# A nanobody against a PTS transporter subunit IIB

The target is the PTS mannose/fructose/sorbose transporter subunit IIB from *Holdemania massiliensis*.

Target sequence: MKITMARIDNRLLHGIVIAQYLPQADCQRIMVIDDEVANNPKKKEMMMFAKPDGYAASIIPLAKALENFKNSKYEGQRIFILAKTPQVFSALLEIGVPIPELIIGATDRLNEGIKLSNRAYISEEEADVCRHIQQLGTRIIVQHAPSVTPVDLSKIIH

Starting nanobody, numbered sequentially along the chain: EVQLVESGGGLVQAGGFLRLSCELRGSTLGLLNMAWFRQAPGKEREFVAGMSRNTNYAEFVKGRFTISRDNAKSTVYLQMSSLKPEDTAIYFCARAEYYGGRWSEAYAVYWGRGTQVTVSS

The two are predicted to dock like this:
Amino acid sequence: MKITMARIDNRLLHGIVIAQYLPQADCQRIMVIDDEVANNPKKKEMMMFAKPDGYAASIIPLAKALENFKNSKYEGQRIFILAKTPQVFSALLEIGVPIPELIIGATDRLNEGIKLSNRAYISEEEADVCRHIQQLGTRIIVQHAPSVTPVDLSKIIH
Amino acid sequence: EVQLVESGGGLVQAGGFLRLSCELRGSTLGLLNMAWFRQAPGKEREFVAGMSRNTNYAEFVKGRFTISRDNAKSTVYLQMSSLKPEDTAIYFCARAEYYGGRWSEAYAVYWGRGTQVTVSS
């Protein structure tokens, strides 16, 4: 099992992800880890309609993702993971899911907290979680779209 | 490899106090989100107190319990005062995420074995 791409995006599976990141992800499965979407049948169905043909999909809550990875459900698969917050990736790393790089693309928080880009702001609490992710060996970059020069998070927060 | 070791439980009379300790072994405590949960006989495990950058408390313990940490000792504490018989439970320390604006046992990554607290009337 291999995590080929990991991204924080407040819209999860949407235009820029589908059109620009997914073609580069080299993945078989798109995994959205988000309790709100996963537990809302209408939102889940809408997001499934956005999924391109040729990919397996999972739209699941965090607790289910942790259970499935602990049980090796995705053995041999290449996976692109989308979530809204760094807490998801911190939890995955701690149960032994290797994530070499995490992209902070876009957040619901705007104009408050720590500015990472015009599209991404994090709270002090989220910054603490990101520092922990870095300590576990994950490189964190800030990048809204593939055409944007990525900025290593270590140059923005310490 | 990573272990949570609770201690400090015991038998105490109503109105008394206890301090529970949870030592993290095999990793550094640092900025990790940590929480206390409890389970009374015949009941589901429930959130008690959580520590991220901020502290959060279940409504039933506000004003009576305080969560704190000592990074030098890699230890999280639960200071309990004004104890009531209904506080009788096994208390579990957890490495858990504060996620979606809440603490939940579903977001626990690691659990301790628990320490018994018994409050007599």
């Amino acid at each position: 099992m291999k995590i080929t791409m990991a991204r924080i995006d407040n819209r999860l599976l949407h235009g820029i992800v589908i059109a620009q990141y997914l073609p580069q992800a080299d993945c078989q499965r798109i995994m959205v880890i988000d309790d709100e979407v996963a537990n809302n049948p209408k939102k889940k169905e809408m997001m499934m309609f956005a999924k391109p043909d040729g990919y397996a999909a999972s739209i699941i809550p965090l607790a289910k993702a942790l259970e499935n990875f602990k049980n090796s459900k995705y053995e041999g698969q290449r996976i692109f993971i989308l979530a809204k917050t760094p807490q998801v990736f911190s939890a995955l790393l701690e149960i032994g899911v290797p994530i070499p790089e995490l992209i902070i693309g876009a957040t619901d928080r705007l104009n408050e907290g720590i500015k990472l880009s015009n599209r991404a702001y994090i709270s002090e609490e989220e910054a603490d979680v990101c520092r922990h992710i870095q300590q576990l060996g994950t490189r964190i970059i800030v990048q809204h779209a593939p055409s944007v020069t990525p900025v290593d998070l270590s140059k923005i927060i310490h | 490899e990573v272990q949570l070791v609770e201690s400090g439980g015991g038998l105490v009379q109503a109105g008394g106090f206890l301090r529970l300790s949870c030592e993290l072994r095999g990793s550094t405590l640092g900025l990790l989100n940590m929480a206390w949960f409890r389970q009374a006989p015949g009941k589901e495990r429930e959130f008690v107190a959580g520590m991220s950058r901020n502290t959060n408390y279940a409504e039933f313990v506000k004003g009576r319990f305080t969560i704190s940490r000592d990074n030098a000792k890699s230890t999280v504490y639960l200071q309990m005062s004004s104890l009531k018989p209904e506080d009788t439970a096994i208390y579990f320390c957890a490495r858990a995420e504060y996620y979606g604006g809440r603490w939940s046992e579903a977001y626990a990554v690691y659990w301790g074995r628990g320490t018994q607290v018994t409050v007599s009337s």

All structures and effects on binding described here come from computational prediction, not measurement.

## CDR2 and CDR3 contacts

The first candidate changes the binder from S to I at position 52 and Y to V at position 99. S52 hydrogen-bonds to target E125, while Y99 packs against target D35, L62 and V88. The candidate greatly underperforms the starting design in silico. The model cannot place it reliably, perhaps because a hydroxyl and a broad ring are lost together.

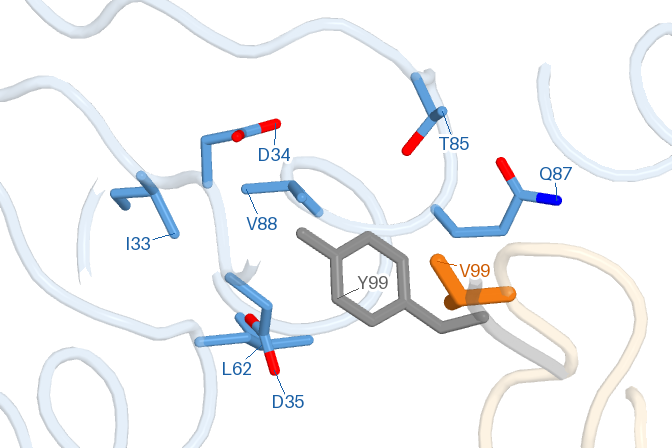
Y to V at binder position 99 near target D35, L62 and V88, with the old side chain gray, the new one orange and target residues blue. Here and below, any dashes link polar atoms that lie close in one sampled model; only those that persist from model to model count as bonds in the text.

The start remains the working design and next receives Y to H at position 98 and Y to E at 99. Y98 only grazes target Q87 and E125, beside the more engaged Y99. Predicted binding is sharply reduced, with no dependable pose. A carboxylate probably suits neither the target's acidic D35 nor its nonpolar L62 and V88.

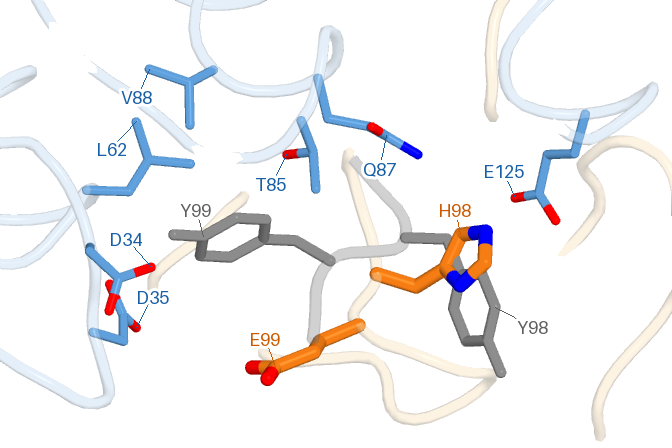
Y to H at 98 and Y to E at 99, overlaid on the earlier pose near target D35, L62, Q87 and V88.

Another candidate combines S to A at position 52, R to V at 95 and Y to H at 107. S52 bonds to target E125, R95 forms a salt bridge with target E94 and a hydrogen bond with S90, and Y107 hydrogen-bonds to target D35. The combination is computed to be highly unfavorable. Its placement is uncertain, and the cost may be shared among these polar contacts.

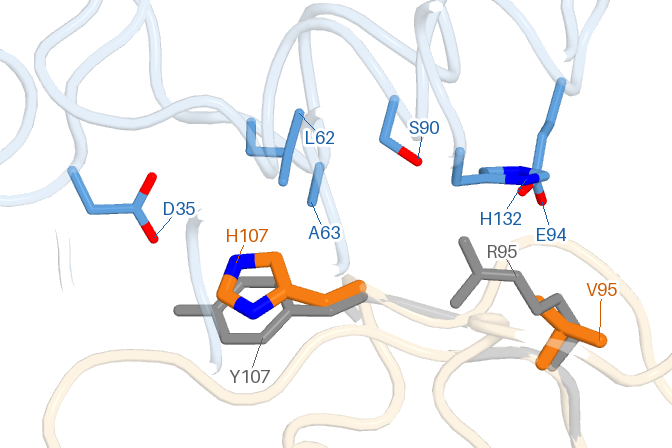
R to V at 95 and Y to H at 107, superimposed on the earlier pose with target D35, S90 and E94.

S to K at position 52 is paired with Y to R at 98, replacing residues that both lie by target E125. By the model, this candidate is far less likely to bind. No convincing complex emerges, suggesting that positive charge alone is not enough beside this glutamate.

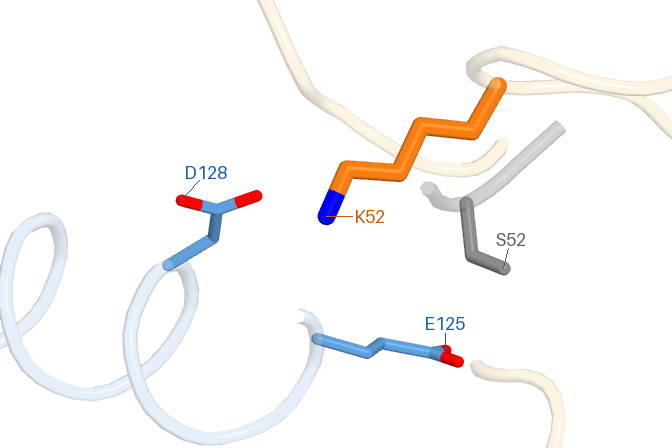
S to K at 52, with target E125 and D128.

Next come S to N at position 52, the partner of target E125, and A to I at 106, where alanine brushes target A63 and L66. These edits are predicted to impair binding, and the pose is unresolved. Asparagine can donate hydrogen bonds, but either larger side chain may fit poorly.

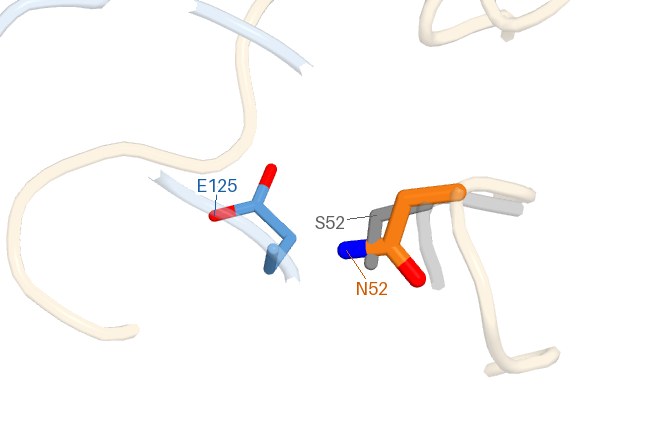
S to N at 52, beside target E125.

S to T at position 52 and Y to Q at 99 revisit the bond to target E125 and the packing on target L62 and V88. Predicted binding falls steeply, without a trustworthy pose. Since threonine keeps a hydroxyl, the missing ring is a plausible cause, though the effects are not separated.

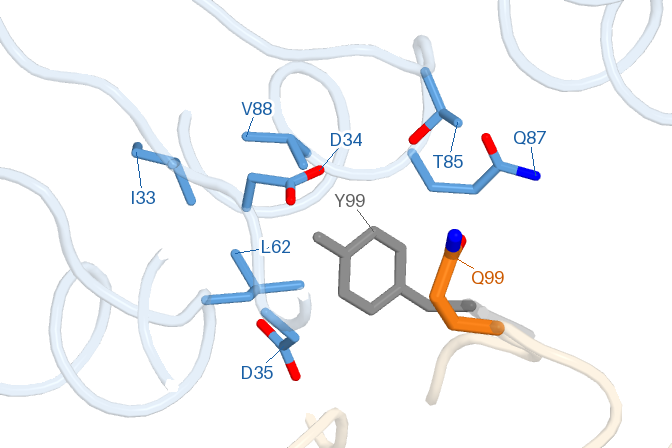
Y to Q at 99, laid onto the earlier pose near target D35, L62 and V88.

## Around target E94 and D35

A further candidate carries R to N at position 53, R to H at 95 and V to Y at 109. R53 forms salt bridges with target E124 and D128, R95 pairs with target E94, and V109 rests on target A91 and E94. It underperforms badly in silico and cannot be positioned with confidence. Removing both arginines probably sacrifices charge complementarity with this acidic surface.

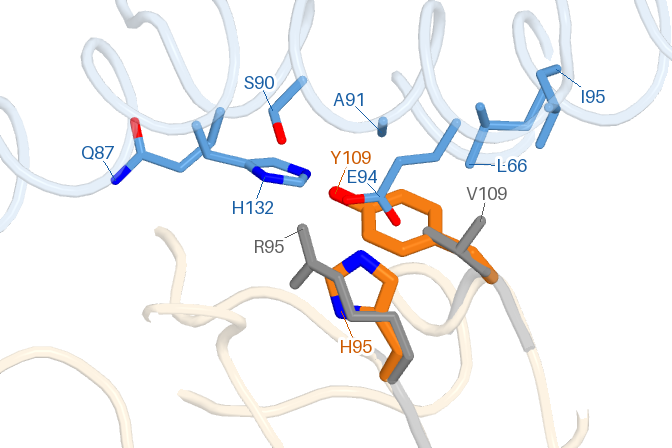
R to H at 95 and V to Y at 109, overlaid on the earlier pose with target S90, A91 and E94.

Still from the start, the edits are E to Y at position 97, A to E at 106 and V to L at 109. E97 touches target Q87 and bonds to S90 but sits near the like-charged E94. A106 grazes target A63 and L66, and V109 lies on target A91 and E94. Predicted binding is greatly improved, making this the working design.

Y97 packs on target Q87, S90 and A91 and hydrogen-bonds to S90, E94 and the backbone of S90 and A91. L109 additionally reaches target L66, E106 scarcely meets A63, and binder R95 loses its bond to S90. Relieved repulsion and fuller packing likely explain the gain, although no edit is isolated.

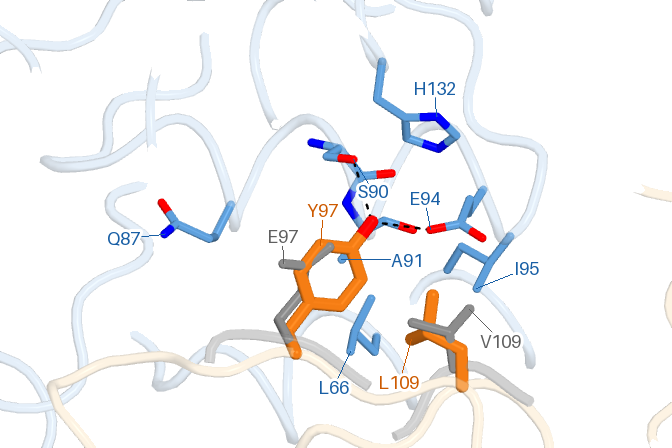
E to Y at 97 and V to L at 109, among target L66, Q87, S90, A91 and E94.

The new working design takes S to G at position 52, which bonds to target E125, and Y to V at 99, which now packs on target L62 and V88. The model finds the pair strongly unfavorable and offers no reliable pose. Apparently the revised CDR3 cannot compensate for losing both contacts.

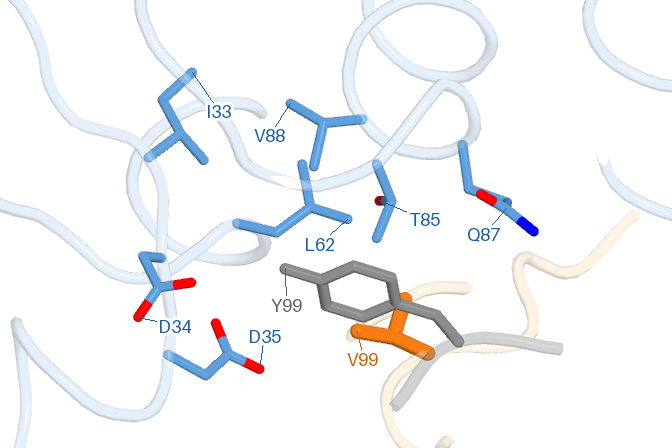
Y to V at 99, near target D35, L62 and V88.

A single edit, Y to F at position 107, removes the hydroxyl that bonds to target D35. This candidate outperforms the working design in silico and replaces it. F107 only skims target D35, L62 and A63, but binder Y99 now hydrogen-bonds to D35, and binder E106 packs on A63. The benefit may be indirect, with one tyrosine taking over the other's partner.

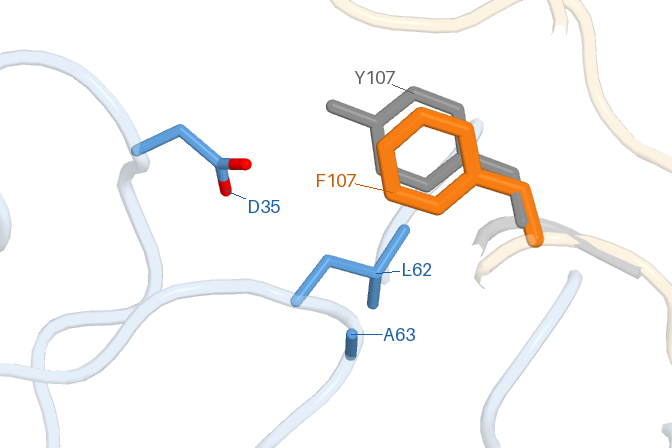
Y to F at 107, with target D35, L62 and A63.

Y to H at position 99 replaces the ring that bonds to target D35 and covers target L62 and V88. This edit alone is predicted to impair binding severely, leaving the pose uncertain. Histidine is aromatic but shorter and more polar, so the site seems to need tyrosine's reach and nonpolar surface.

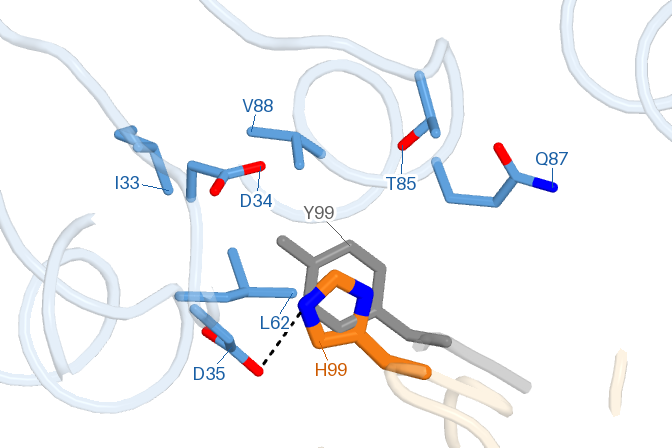
Y to H at 99, facing target D35, L62 and V88.

S to F at position 52 accompanies L to Q at 109. The serine bonds to target E125, and the leucine packs on target A91, E94 and I95. The result is much less likely to bind, by the model, and has no settled placement. Crowding at 52 or an amide against nonpolar residues could be responsible.

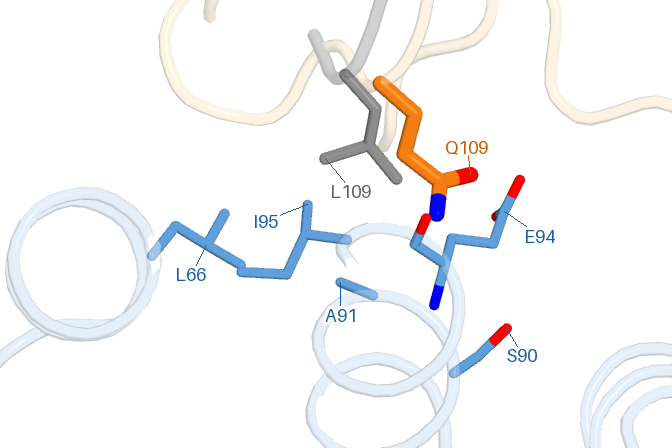
L to Q at 109, superimposed on the earlier pose near target A91, E94 and I95.

## The target helix from E124 to H132

The following candidate has L to N at position 32, R to N at 53 and Y to H at 110. L32 leans on target H132, R53 pairs with target E124 and D128, and Y110 lightly touches target E94. Predicted binding is greatly reduced, and no pose is credible. Asparagine presumably replaces neither leucine's packing nor arginine's charge.

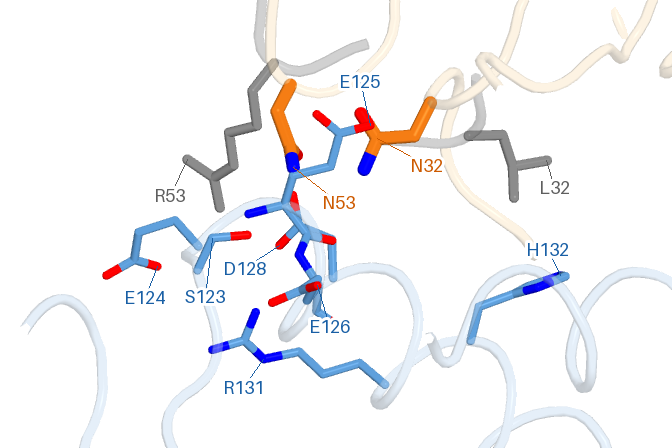
L to N at 32 and R to N at 53, laid onto the earlier pose by target E124, D128 and H132.

S to D at position 52 and Y to L at 99 alter the residues bonded to target E125 and D35, respectively. They are computed to be very unfavorable. D52 keeps no stable contact, binder N54 bonds to E125 instead, and L99 shifts onto target Q87. Binder L32 leaves target H132, while binder E106 leaves A63 and nears the like-charged D35. Repulsion at 52 and the lost ring may together displace the binder.

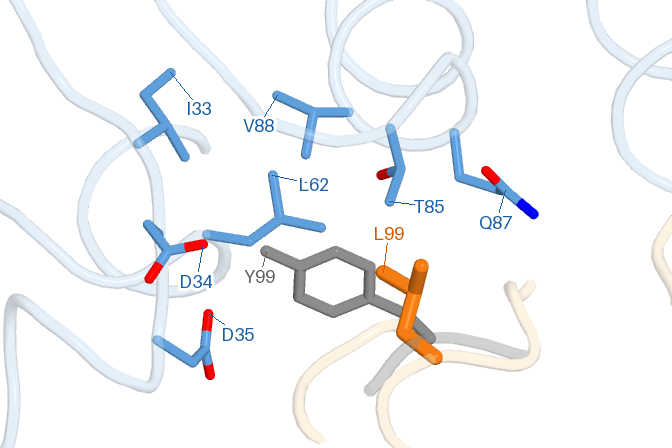
Y to L at 99, with target D35, L62, Q87 and V88.

N to H at position 33 comes with E to D at 106. N33 only brushes target E125, and E106 packs on target A63. Predicted binding is improved, and both edits are kept. H33 packs against E125 and hydrogen-bonds to it, while D106 stays on A63. Binder L29 gains target H132, binder L32 replaces L31 on target D128, and binder Y97 packs on target E94. The histidine contact is a likely contributor, though its share is untested.

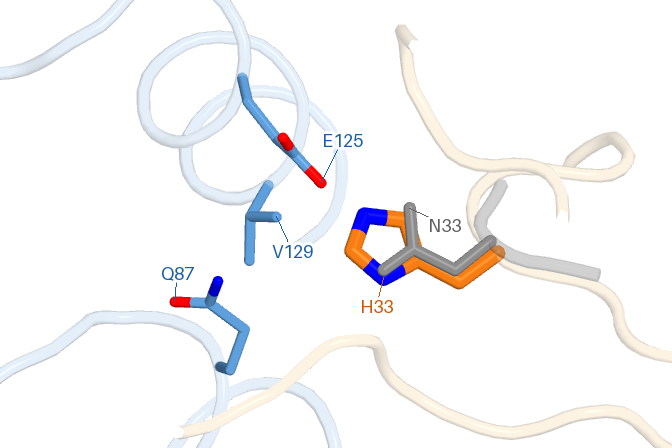
N to H at 33, near target Q87, E125 and V129.

## The interface as a whole

This last candidate is the overall best. It carries H33, Y97, D106, F107 and L109, far outperforms the start in silico, and has a confidently predicted interface.

Final sequence: EVQLVESGGGLVQAGGFLRLSCELRGSTLGLLHMAWFRQAPGKEREFVAGMSRNTNYAEFVKGRFTISRDNAKSTVYLQMSSLKPEDTAIYFCARAYYYGGRWSEDFALYWGRGTQVTVSS

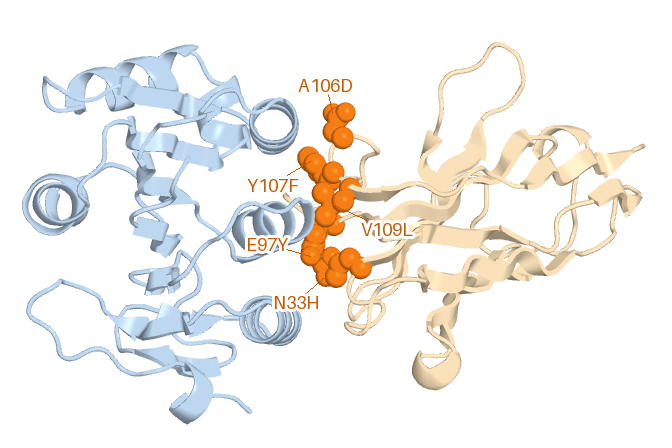
The final complex, with the target pale blue, the binder pale orange and side chains that differ from the start as orange spheres.

The predictions favor tyrosine at binder position 99, bonding to target D35 and covering L62 and V88, with phenylalanine preferred over tyrosine at 107. Around target S90, A91 and E94, they favor a neutral, hydrogen-bonding ring at 97, leucine at 109 and the retained salt bridge from R95.

Along the other contacted helix, the favored binder offers S52 and H33 to target E125, R53 to target E124 and D128, and L29 and L32 to target H132. Every candidate that replaces S52, R53 or R95 fares worse in the model, though always alongside other edits.

The predictions argue against shrinking the ring at 99, removing these arginines or placing acids beside the target's carboxylates. Acid appears tolerated at 106, next to target A63.